# Reading a nanobody interface one variant at a time

Target, a bacterial DUF523 domain-containing protein: MKKFLLSTCLAGENVRYDGGNNKIENAAFQRLVDAGLAVTACPEVDAGLSAPRRPCEIKGEGGGCAVLEGRAEVYGDDGQHLTEPFVKGAHMTLAKARENGCAAALLKHRSPSCGSTLIYDGTFSGVKIIGKGVTAALLAANGIRLFSEETLEEFLKYMEE

Starting design, a nanobody: QVQLVESGGGLVQAGGTLKLSCAASGSISSFLSMAWYRQAPGKQRELVASIFRGGSTDYADSVKGRFTISKDNAENTLYLRMNSLKPEDTAVYYCKASRFARGLYYEYWGQGTQVTVSS

In silico complex, binder last:
Amino acid sequence: MKKFLLSTCLAGENVRYDGGNNKIENAAFQRLVDAGLAVTACPEVDAGLSAPRRPCEIKGEGGGCAVLEGRAEVYGDDGQHLTEPFVKGAHMTLAKARENGCAAALLKHRSPSCGSTLIYDGTFSGVKIIGKGVTAALLAANGIRLFSEETLEEFLKYMEE
Amino acid sequence: QVQLVESGGGLVQAGGTLKLSCAASGSISSFLSMAWYRQAPGKQRELVASIFRGGSTDYADSVKGRFTISKDNAENTLYLRMNSLKPEDTAVYYCKASRFARGLYYEYWGQGTQVTVSS
């Protein structure tokens, strides 16, 4: 039975920046979690950031890839420079995936850590752009297949194969 | 291509101190992370300590408070200062570095240095 990485907020833990969660309410998905196949990670909290915390966005072109290359930075809406904990959290999450043999990850969409296809543009204005969060970019570069709650049906099909 | 060479291992009595060095063949300032791993006979290689590009660190619970990771960008060298050594710290210690460029993740490993802690 193959294990998968799961964003902790999608498991129902209160690790969002605002102190909430994003629990997935789907019976087929819950059966996978109940079978012990989910390896949870919240890169931001795992790296020492609090819940609740200030919202964060990537500033600079190129999203999480650019952050990992040193060309973009992560900031809170209060101007706090947060690149270090995001990079640390990405590595901690990759280590968890490797230790547990995870070939796939179900990640929170639009997150500056975990967004698989869309992220916010760094203006704190609700504008979304194509790109990956910092953790998502590192996992993808290491051959881990990315899903989100918006592609849950594709994820469930992948798990049945 | 980056080469990493560890030194400073050896035999030491329990309670003793060692300092490991890892010399890199090129600049370390642009690495995404550097780390020390160790592998005891018959066991899986395990993470000991990490240091990231901006200077933050992380430690395995078994070494917190006893080991210190640091780097010197001018000397292109990673260090591990090990205090209060215990026989269970006996292992081959490996230096690792990582880089992310053009969407690709690269890992570089040294060949290791033996640390033996006698009771």

Every structure and every binding effect described here is computed, and none has been measured at the bench. Residues are numbered sequentially along each chain.

## 1. F100S/Y105E

What happens when two CDR3 aromatics of the starting design become polar, Phe100 as serine and Tyr105 as glutamate? The pair is expected to hurt binding badly, so the starting design remains the best design so far. Phe100 lies against the target's Cys65, Leu68, Glu69, Leu138 and Ala141, while Tyr105 covers Leu138 and Asn142. With both replaced, the model finds no dependable placement for the binder. A likely reason is that small or charged side chains suit this largely hydrophobic patch poorly, but the variant cannot say which loss matters more.

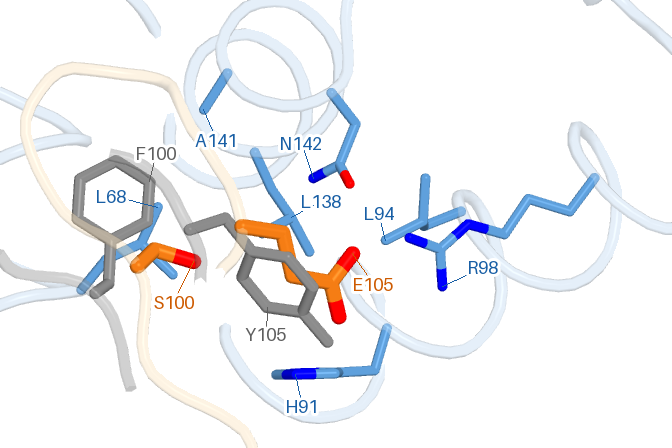
F100S/Y105E laid onto the earlier design's pose, with the old side chains in gray, the new ones in orange and target residues in blue, including Leu68, Leu138, Ala141 and Asn142. Each close-up shows one of several predicted models, with close polar atoms joined by dashes; the discussion ignores those that don't recur across predictions.

## 2. S33T/F52I

Can CDR1 Ser33 become threonine while CDR2 Phe52 becomes isoleucine? Predicted binding is essentially unchanged, and the best design so far stays as it is. Ser33 hydrogen-bonds to the target's His91 and touches it; Thr33 keeps only the touch. Phe52 rests on Lys88 and His91, whereas Ile52 reaches Glu84, Val87 and Lys88. The new contacts at 52 may offset what is lost, since isoleucine is still a sizeable hydrophobic side chain.

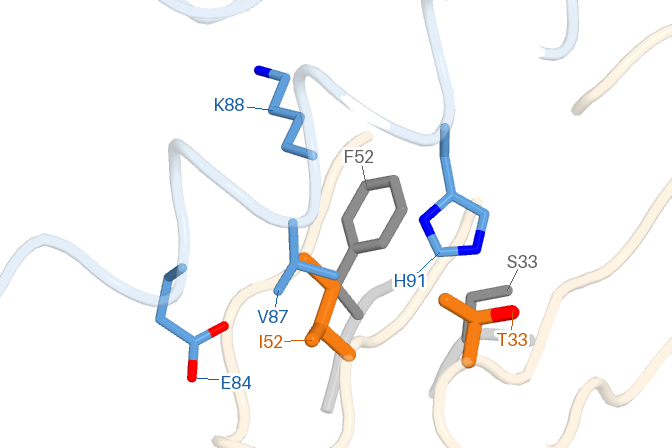
S33T/F52I beside the target's Glu84, Val87, Lys88 and His91.

## 3. F100S/A101N

What if serine replaces Phe100 again, this time with its CDR3 neighbor Ala101 changed to asparagine? This variant is expected to be a weaker binder, and it is not carried forward. The binder settles in a different pose, where Ser100 hydrogen-bonds to the target's His91 instead of covering the Cys65, Leu68 and Leu138 region. Residue 101 makes only slight contact either way, with Glu69 before and His91 after. One hydrogen bond probably does not repay the lost hydrophobic contact, though the two substitutions are not separated.

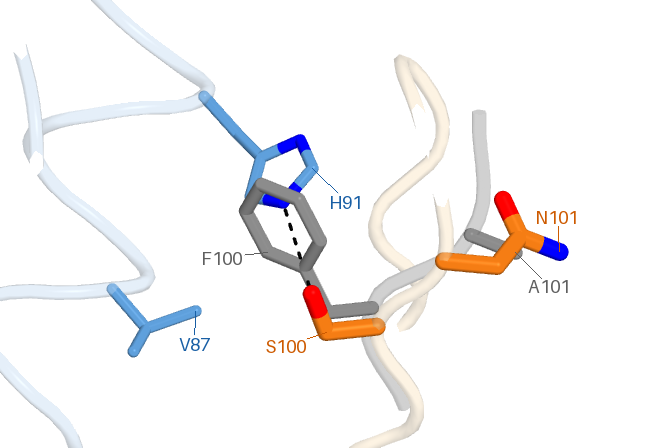
F100S/A101N in its new pose, with the old binder laid onto it and the target's Val87 and His91 drawn.

## 4. L32F/Y105F

How does the interface respond when CDR1 Leu32 becomes phenylalanine and Tyr105 in CDR3 loses its hydroxyl by becoming phenylalanine too? The pair is expected to reduce affinity greatly, leaving the best design so far in place. Leu32 touches the target's Leu68, Val87 and His91, and Tyr105 touches Leu138 and Asn142, but the variant yields no trustworthy pose to compare. Phe32 is bulkier and Phe105 is less polar; either change, or both, could be responsible.

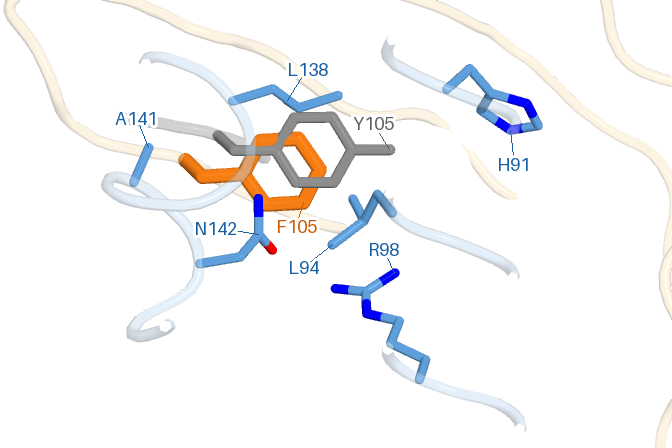
Y105F near the target's His91, Leu94, Arg98, Leu138, Ala141 and Asn142.

## 5. F52S/Y105L

Suppose Phe52 in CDR2 shrinks to serine and Tyr105 in CDR3 becomes leucine. Does the binder still hold? Predicted binding is sharply reduced, and the substitutions are dropped. Phe52 had rested on the target's Lys88 and His91, and Tyr105 on Leu138 and Asn142; afterward the model cannot place the binder reliably. Both aromatic rings are gone at once, which plausibly costs contact area, but the blame cannot be divided.

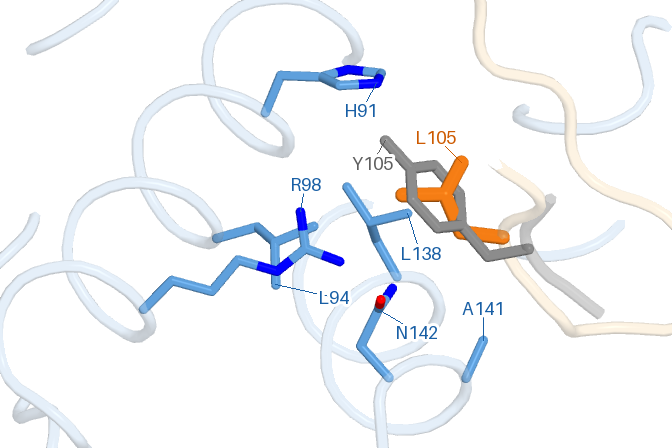
Y105L laid onto the earlier design's pose, near the target's His91, Leu94, Arg98, Leu138, Ala141 and Asn142.

## 6. S33Q/G55Y

What do two larger side chains do, glutamine for Ser33 in CDR1 and tyrosine for Gly55 in CDR2? Together they are expected to enhance affinity, so this variant becomes the best design so far. The contacts do not readily explain why. Gln33 still touches the target's His91 but lacks the hydrogen bond Ser33 had, and Tyr55 only grazes Glu84, much as Gly55 did. The gain belongs to the pair.

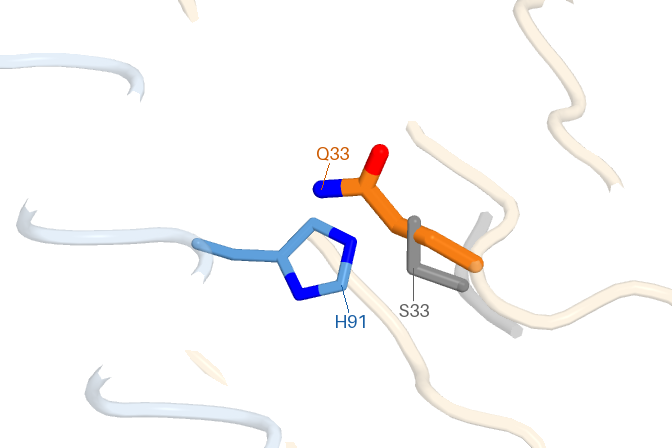
S33Q beside the target's His91.

## 7. Y55E/G103N

With Tyr55 now in CDR2, does glutamate serve there instead, alongside asparagine for Gly103 in CDR3? Predicted binding is about the same, and the best design so far keeps Tyr55 and Gly103. Residue 55 makes only light contact with the target's Glu84 in either form. Gly103 gives up its backbone hydrogen bond to Glu69, while Asn103 brushes Cys65, Glu69 and Ala141. Perhaps those slight new contacts make up for the lost bond.

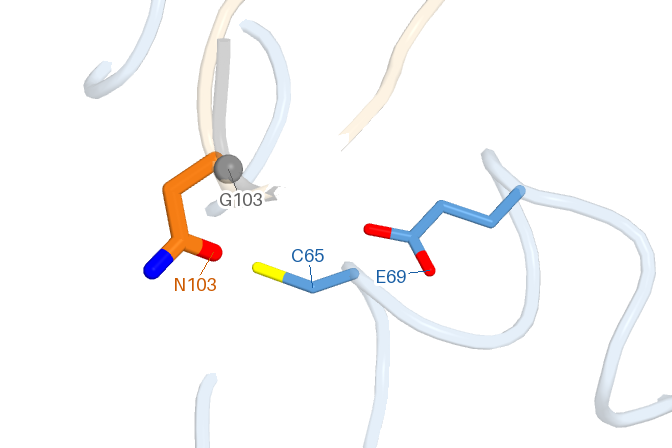
G103N near the target's Cys65 and Glu69.

## 8. F100K/G103L

What follows when CDR3 takes a lysine in place of Phe100 and a leucine in place of Gly103? The variant is expected to be a far weaker binder and is set aside. The binder shifts to another pose, in which Lys100 forms a salt bridge with the target's Glu73 and Leu103 has no lasting contact. The contacts of Phe100 with Cys65, Leu68, Glu69, Leu138 and Ala141 disappear, as does Gly103's backbone hydrogen bond to Glu69. A charged lysine likely fits poorly against the original hydrophobic patch.

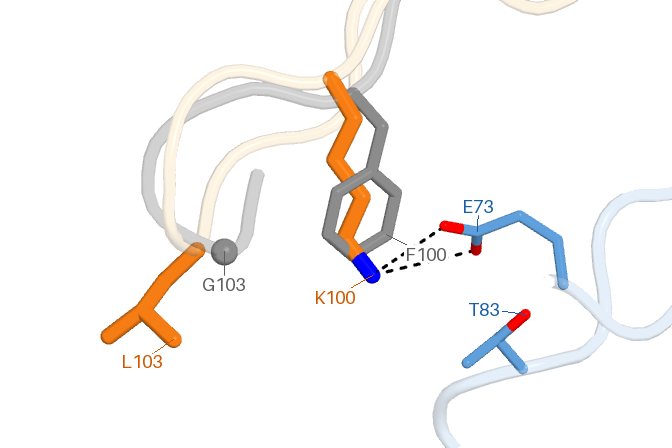
F100K/G103L in its new pose, with the old binder laid onto it and the target's Glu73 and Thr83 drawn.

## 9. R102K/G103Y

Can neighboring CDR3 residues change together, Arg102 to lysine and Gly103 to tyrosine? Affinity is expected to fall steeply, and the best design so far is untouched. Both original residues make backbone hydrogen bonds to the target's Glu69; the variant has no pose firm enough to show whether either survives. R102K preserves the positive charge, whereas G103Y adds a great deal of bulk, so crowding at 103 is a reasonable suspicion, though not an isolated one.

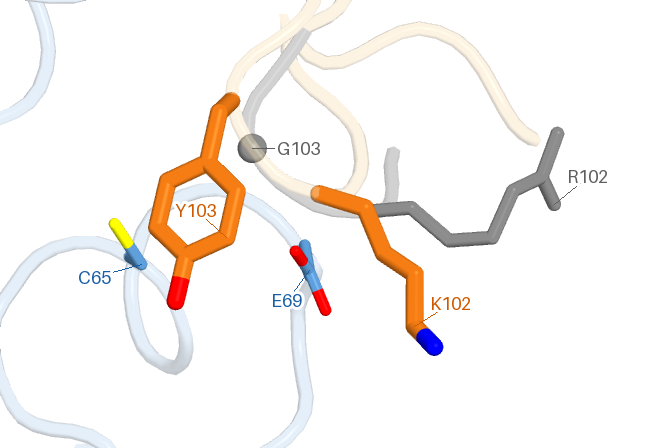
R102K/G103Y laid onto the earlier design's pose, near the target's Cys65 and Glu69.

## 10. F52Y/S98N

Does it matter if Phe52 in CDR2 gains a hydroxyl as tyrosine while Ser98 in CDR3 becomes asparagine? The prediction shows no real difference, so neither substitution is adopted. Phe52 lies against the target's Val87, Lys88 and His91; Tyr52 keeps the last two. Residue 98 touches His91 only lightly before and after. Tyr52 retains the aromatic ring, which may be why so little changes.

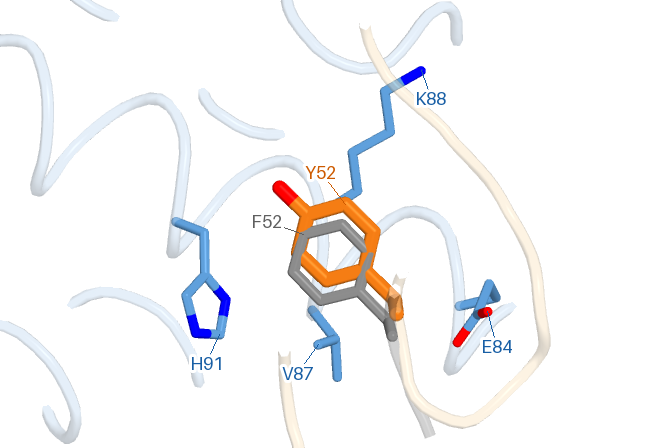
F52Y beside the target's Glu84, Val87, Lys88 and His91.

## 11. Y55E/T57Q

What if glutamate returns at position 55, now with glutamine replacing Thr57, also in CDR2? Binding is again predicted to be unchanged, and the best design so far stands. Residue 55 still only skims the target's Glu84. Residue 57 keeps its hydrogen bond to Lys88, which comes from the binder's backbone and so need not depend on the side chain.

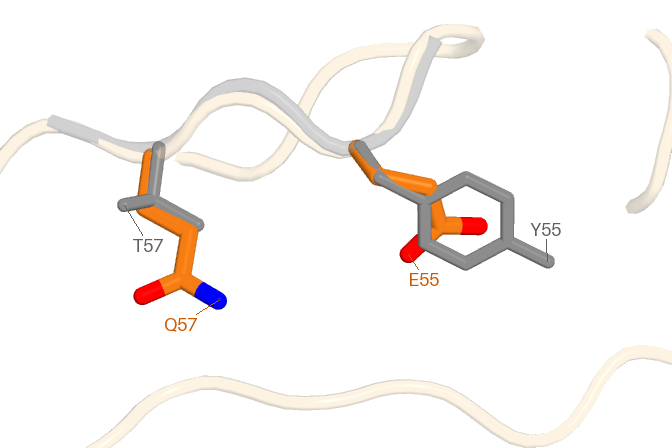
Y55E/T57Q, with no target residue close enough to be drawn.

## 12. F52I/G54D

How does CDR2 fare with isoleucine for Phe52 and aspartate for Gly54? This pair is expected to hurt binding, and it goes no further. Ile52 keeps the target's Val87 and Lys88 but loses His91. Gly54's backbone hydrogen bond to Glu84 vanishes, and Asp54 has no stable contact. Nearby, Thr57 and Asp58 lose their contacts with Lys88, while Tyr105 gains one with Ala141. Repulsion between Asp54 and the like-charged Glu84 may contribute, but the pair is not split.

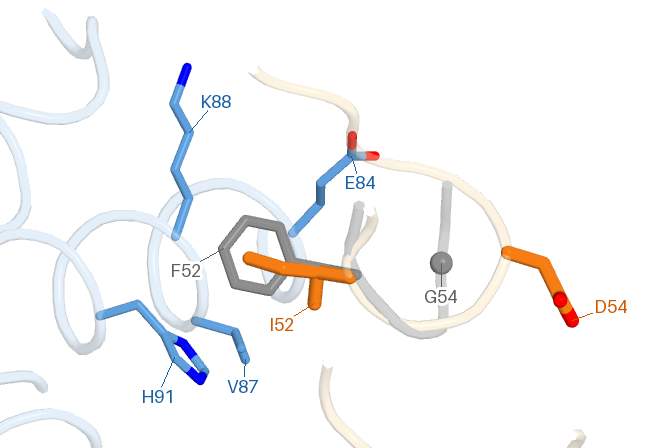
F52I/G54D near the target's Glu84, Val87, Lys88 and His91.

## 13. L32V/G54L

What happens if Leu32 in CDR1 is trimmed to valine and Gly54 in CDR2 grows to leucine? The variant is expected to be a stronger binder, and it becomes the best design so far. Val32 keeps the target's His91 but gives up Leu68. Leu54 retains the backbone hydrogen bond to Glu84 and adds side-chain contact with it. Tyr55 gains a backbone hydrogen bond to Glu84, and Tyr105 both touches and hydrogen-bonds to His91, while Arg53 loses its bond to the backbone of Val67. The added contacts plausibly outweigh the losses, but the credit is shared.

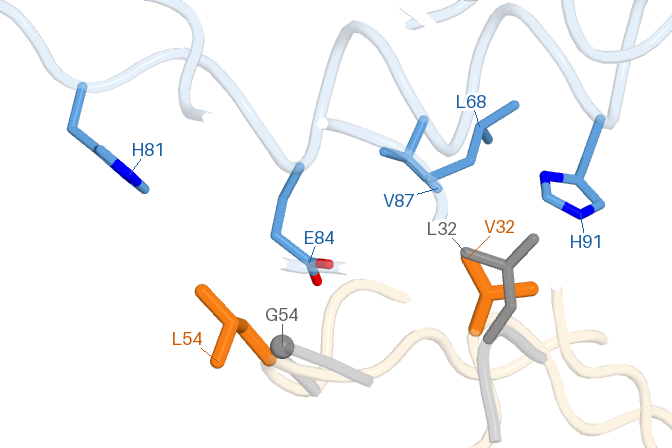
L32V/G54L near the target's Leu68, His81, Glu84, Val87 and His91.

## 14. F52Y/E107Q

Can the best design so far accept tyrosine for Phe52 in CDR2 together with glutamine for Glu107 in CDR3? The pair is expected to weaken binding severely and is discarded. Glu107 forms a salt bridge with the target's Arg98, and neutral glutamine cannot. Phe52 touches Val87, Lys88 and His91, but no reliable pose shows what Tyr52 does. Since F52Y made little difference earlier, beside S98N, the lost charge is the likelier culprit, though not a proven one.

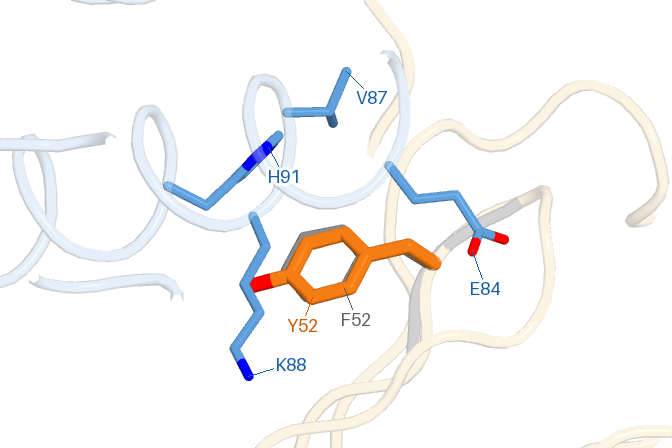
F52Y beside the target's Glu84, Val87, Lys88 and His91.

## 15. D58Y/F100M

What becomes of the interface when Asp58 in CDR2 turns into tyrosine and Phe100 in CDR3 into methionine? Predicted binding is drastically reduced, so both original residues stay. Asp58 sits against the target's Lys88, and Phe100 against Cys65, Leu68, Glu69, Leu138 and Ala141; the variant gives no dependable pose. D58Y removes a negative charge beside a lysine, and F100M removes an aromatic ring. Either could matter.

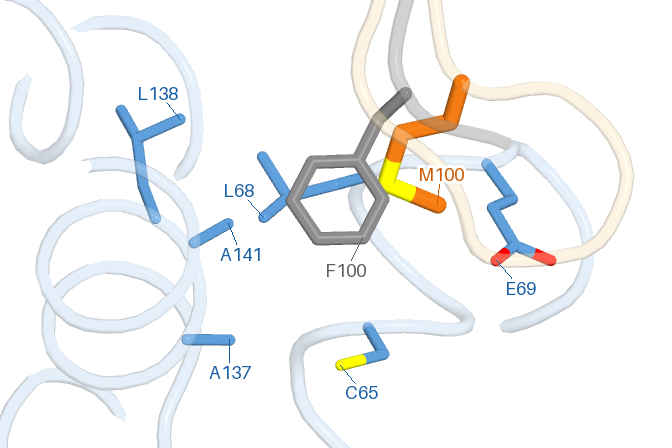
F100M laid onto the earlier design's pose, near the target's Cys65, Leu68, Glu69, Ala137, Leu138 and Ala141.

## 16. D58E/F100Y

Do closer relatives work at the same two positions, glutamate for Asp58 and tyrosine for Phe100? They are expected to reduce affinity, and the best design so far is kept. The contacts alone would not suggest this: Glu58 adds a salt bridge with the target's Lys88, and Tyr100 keeps all of Phe100's contacts and gains Ala137. Tyrosine's polar hydroxyl may be unwelcome beside so many hydrophobic residues, but that remains a guess.

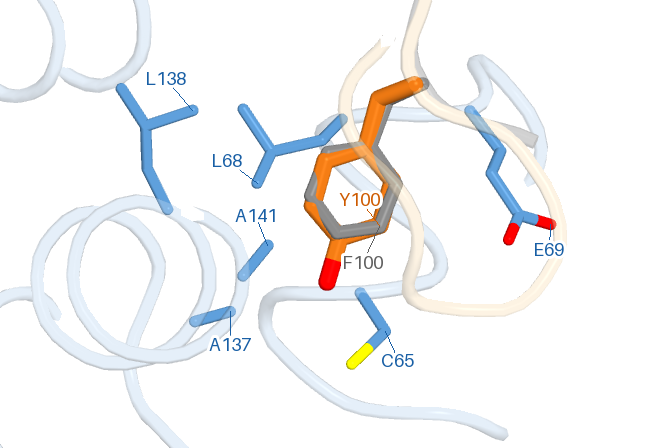
F100Y near the target's Cys65, Leu68, Glu69, Ala137, Leu138 and Ala141.

## 17. V32L/E107W

What if Val32 in CDR1 reverts to leucine while Glu107 in CDR3 becomes tryptophan? The result is expected to be a much weaker binder, and it is not kept. Val32 touches the target's His91, and Glu107 pairs with Arg98; no credible pose emerges for their replacements. Leucine at 32 was present in earlier designs with confident poses, so losing the negative charge at 107 is the more likely problem, though the two are not tested apart.

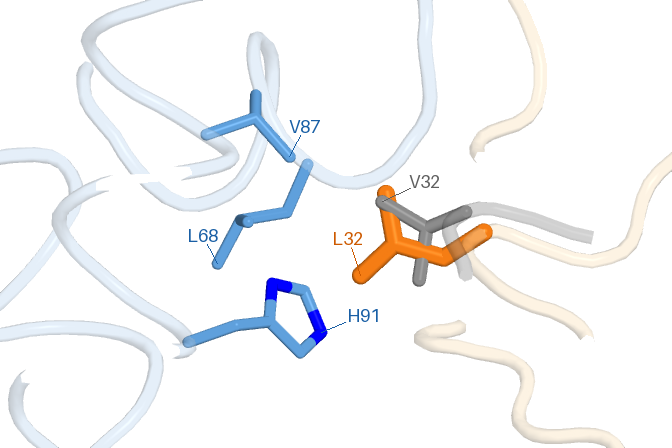
V32L near the target's Leu68, Val87 and His91.

## The overall best

The overall best is the variant from section 13, which carries L32V, S33Q, G54L and G55Y relative to the starting design. It is expected to be a far stronger binder than that start, with a confidently predicted interface.

Final design: QVQLVESGGGLVQAGGTLKLSCAASGSISSFVQMAWYRQAPGKQRELVASIFRLYSTDYADSVKGRFTISKDNAENTLYLRMNSLKPEDTAVYYCKASRFARGLYYEYWGQGTQVTVSS

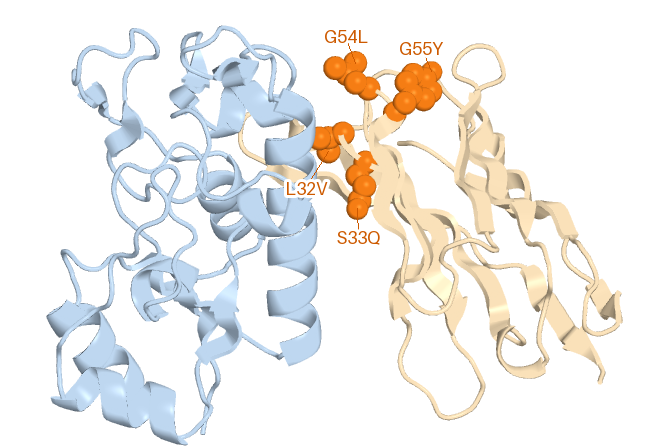
The whole final complex, with the target in pale blue, the binder in pale orange and the side chains that differ from the start as orange spheres.

## What this target wants from a binder

The predictions favor an aromatic, hydrophobic anchor at binder position 100, facing the target's Cys65, Leu68, Leu138 and Ala141. Phenylalanine outperforms every variant carrying serine, lysine, methionine or tyrosine there, although each had a companion substitution. Tyrosine is likewise favored at 105, near His91, Leu94, Leu138 and Asn142; variants with glutamate, phenylalanine or leucine all fare much worse, again in pairs.

Charge matters at the edges. Glutamate at 107 suits the target's Arg98, and both variants without it drop sharply. An acidic residue at 58 suits Lys88, but lengthening it to glutamate brings no demonstrated benefit.

In CDR2, position 52 favors a sizeable hydrophobic or aromatic side chain: isoleucine and tyrosine can each be tolerated, while serine appears only in a much weaker pair. Leucine at 54 belongs to an improved pair, whereas aspartate, facing Glu84, belongs to a weakened one. Position 55 accepts tyrosine or glutamate about equally, and 57 tolerates glutamine.

In CDR1, valine at 32 and glutamine at 33 both arrive in improved pairs, so neither has proven value alone. At 103, glycine or asparagine is the safer choice, as the pairs with leucine or tyrosine do badly. Above all, the predictions advise against putting charge or small polar groups where Phe100 sits, and against giving up the negative charge at 107.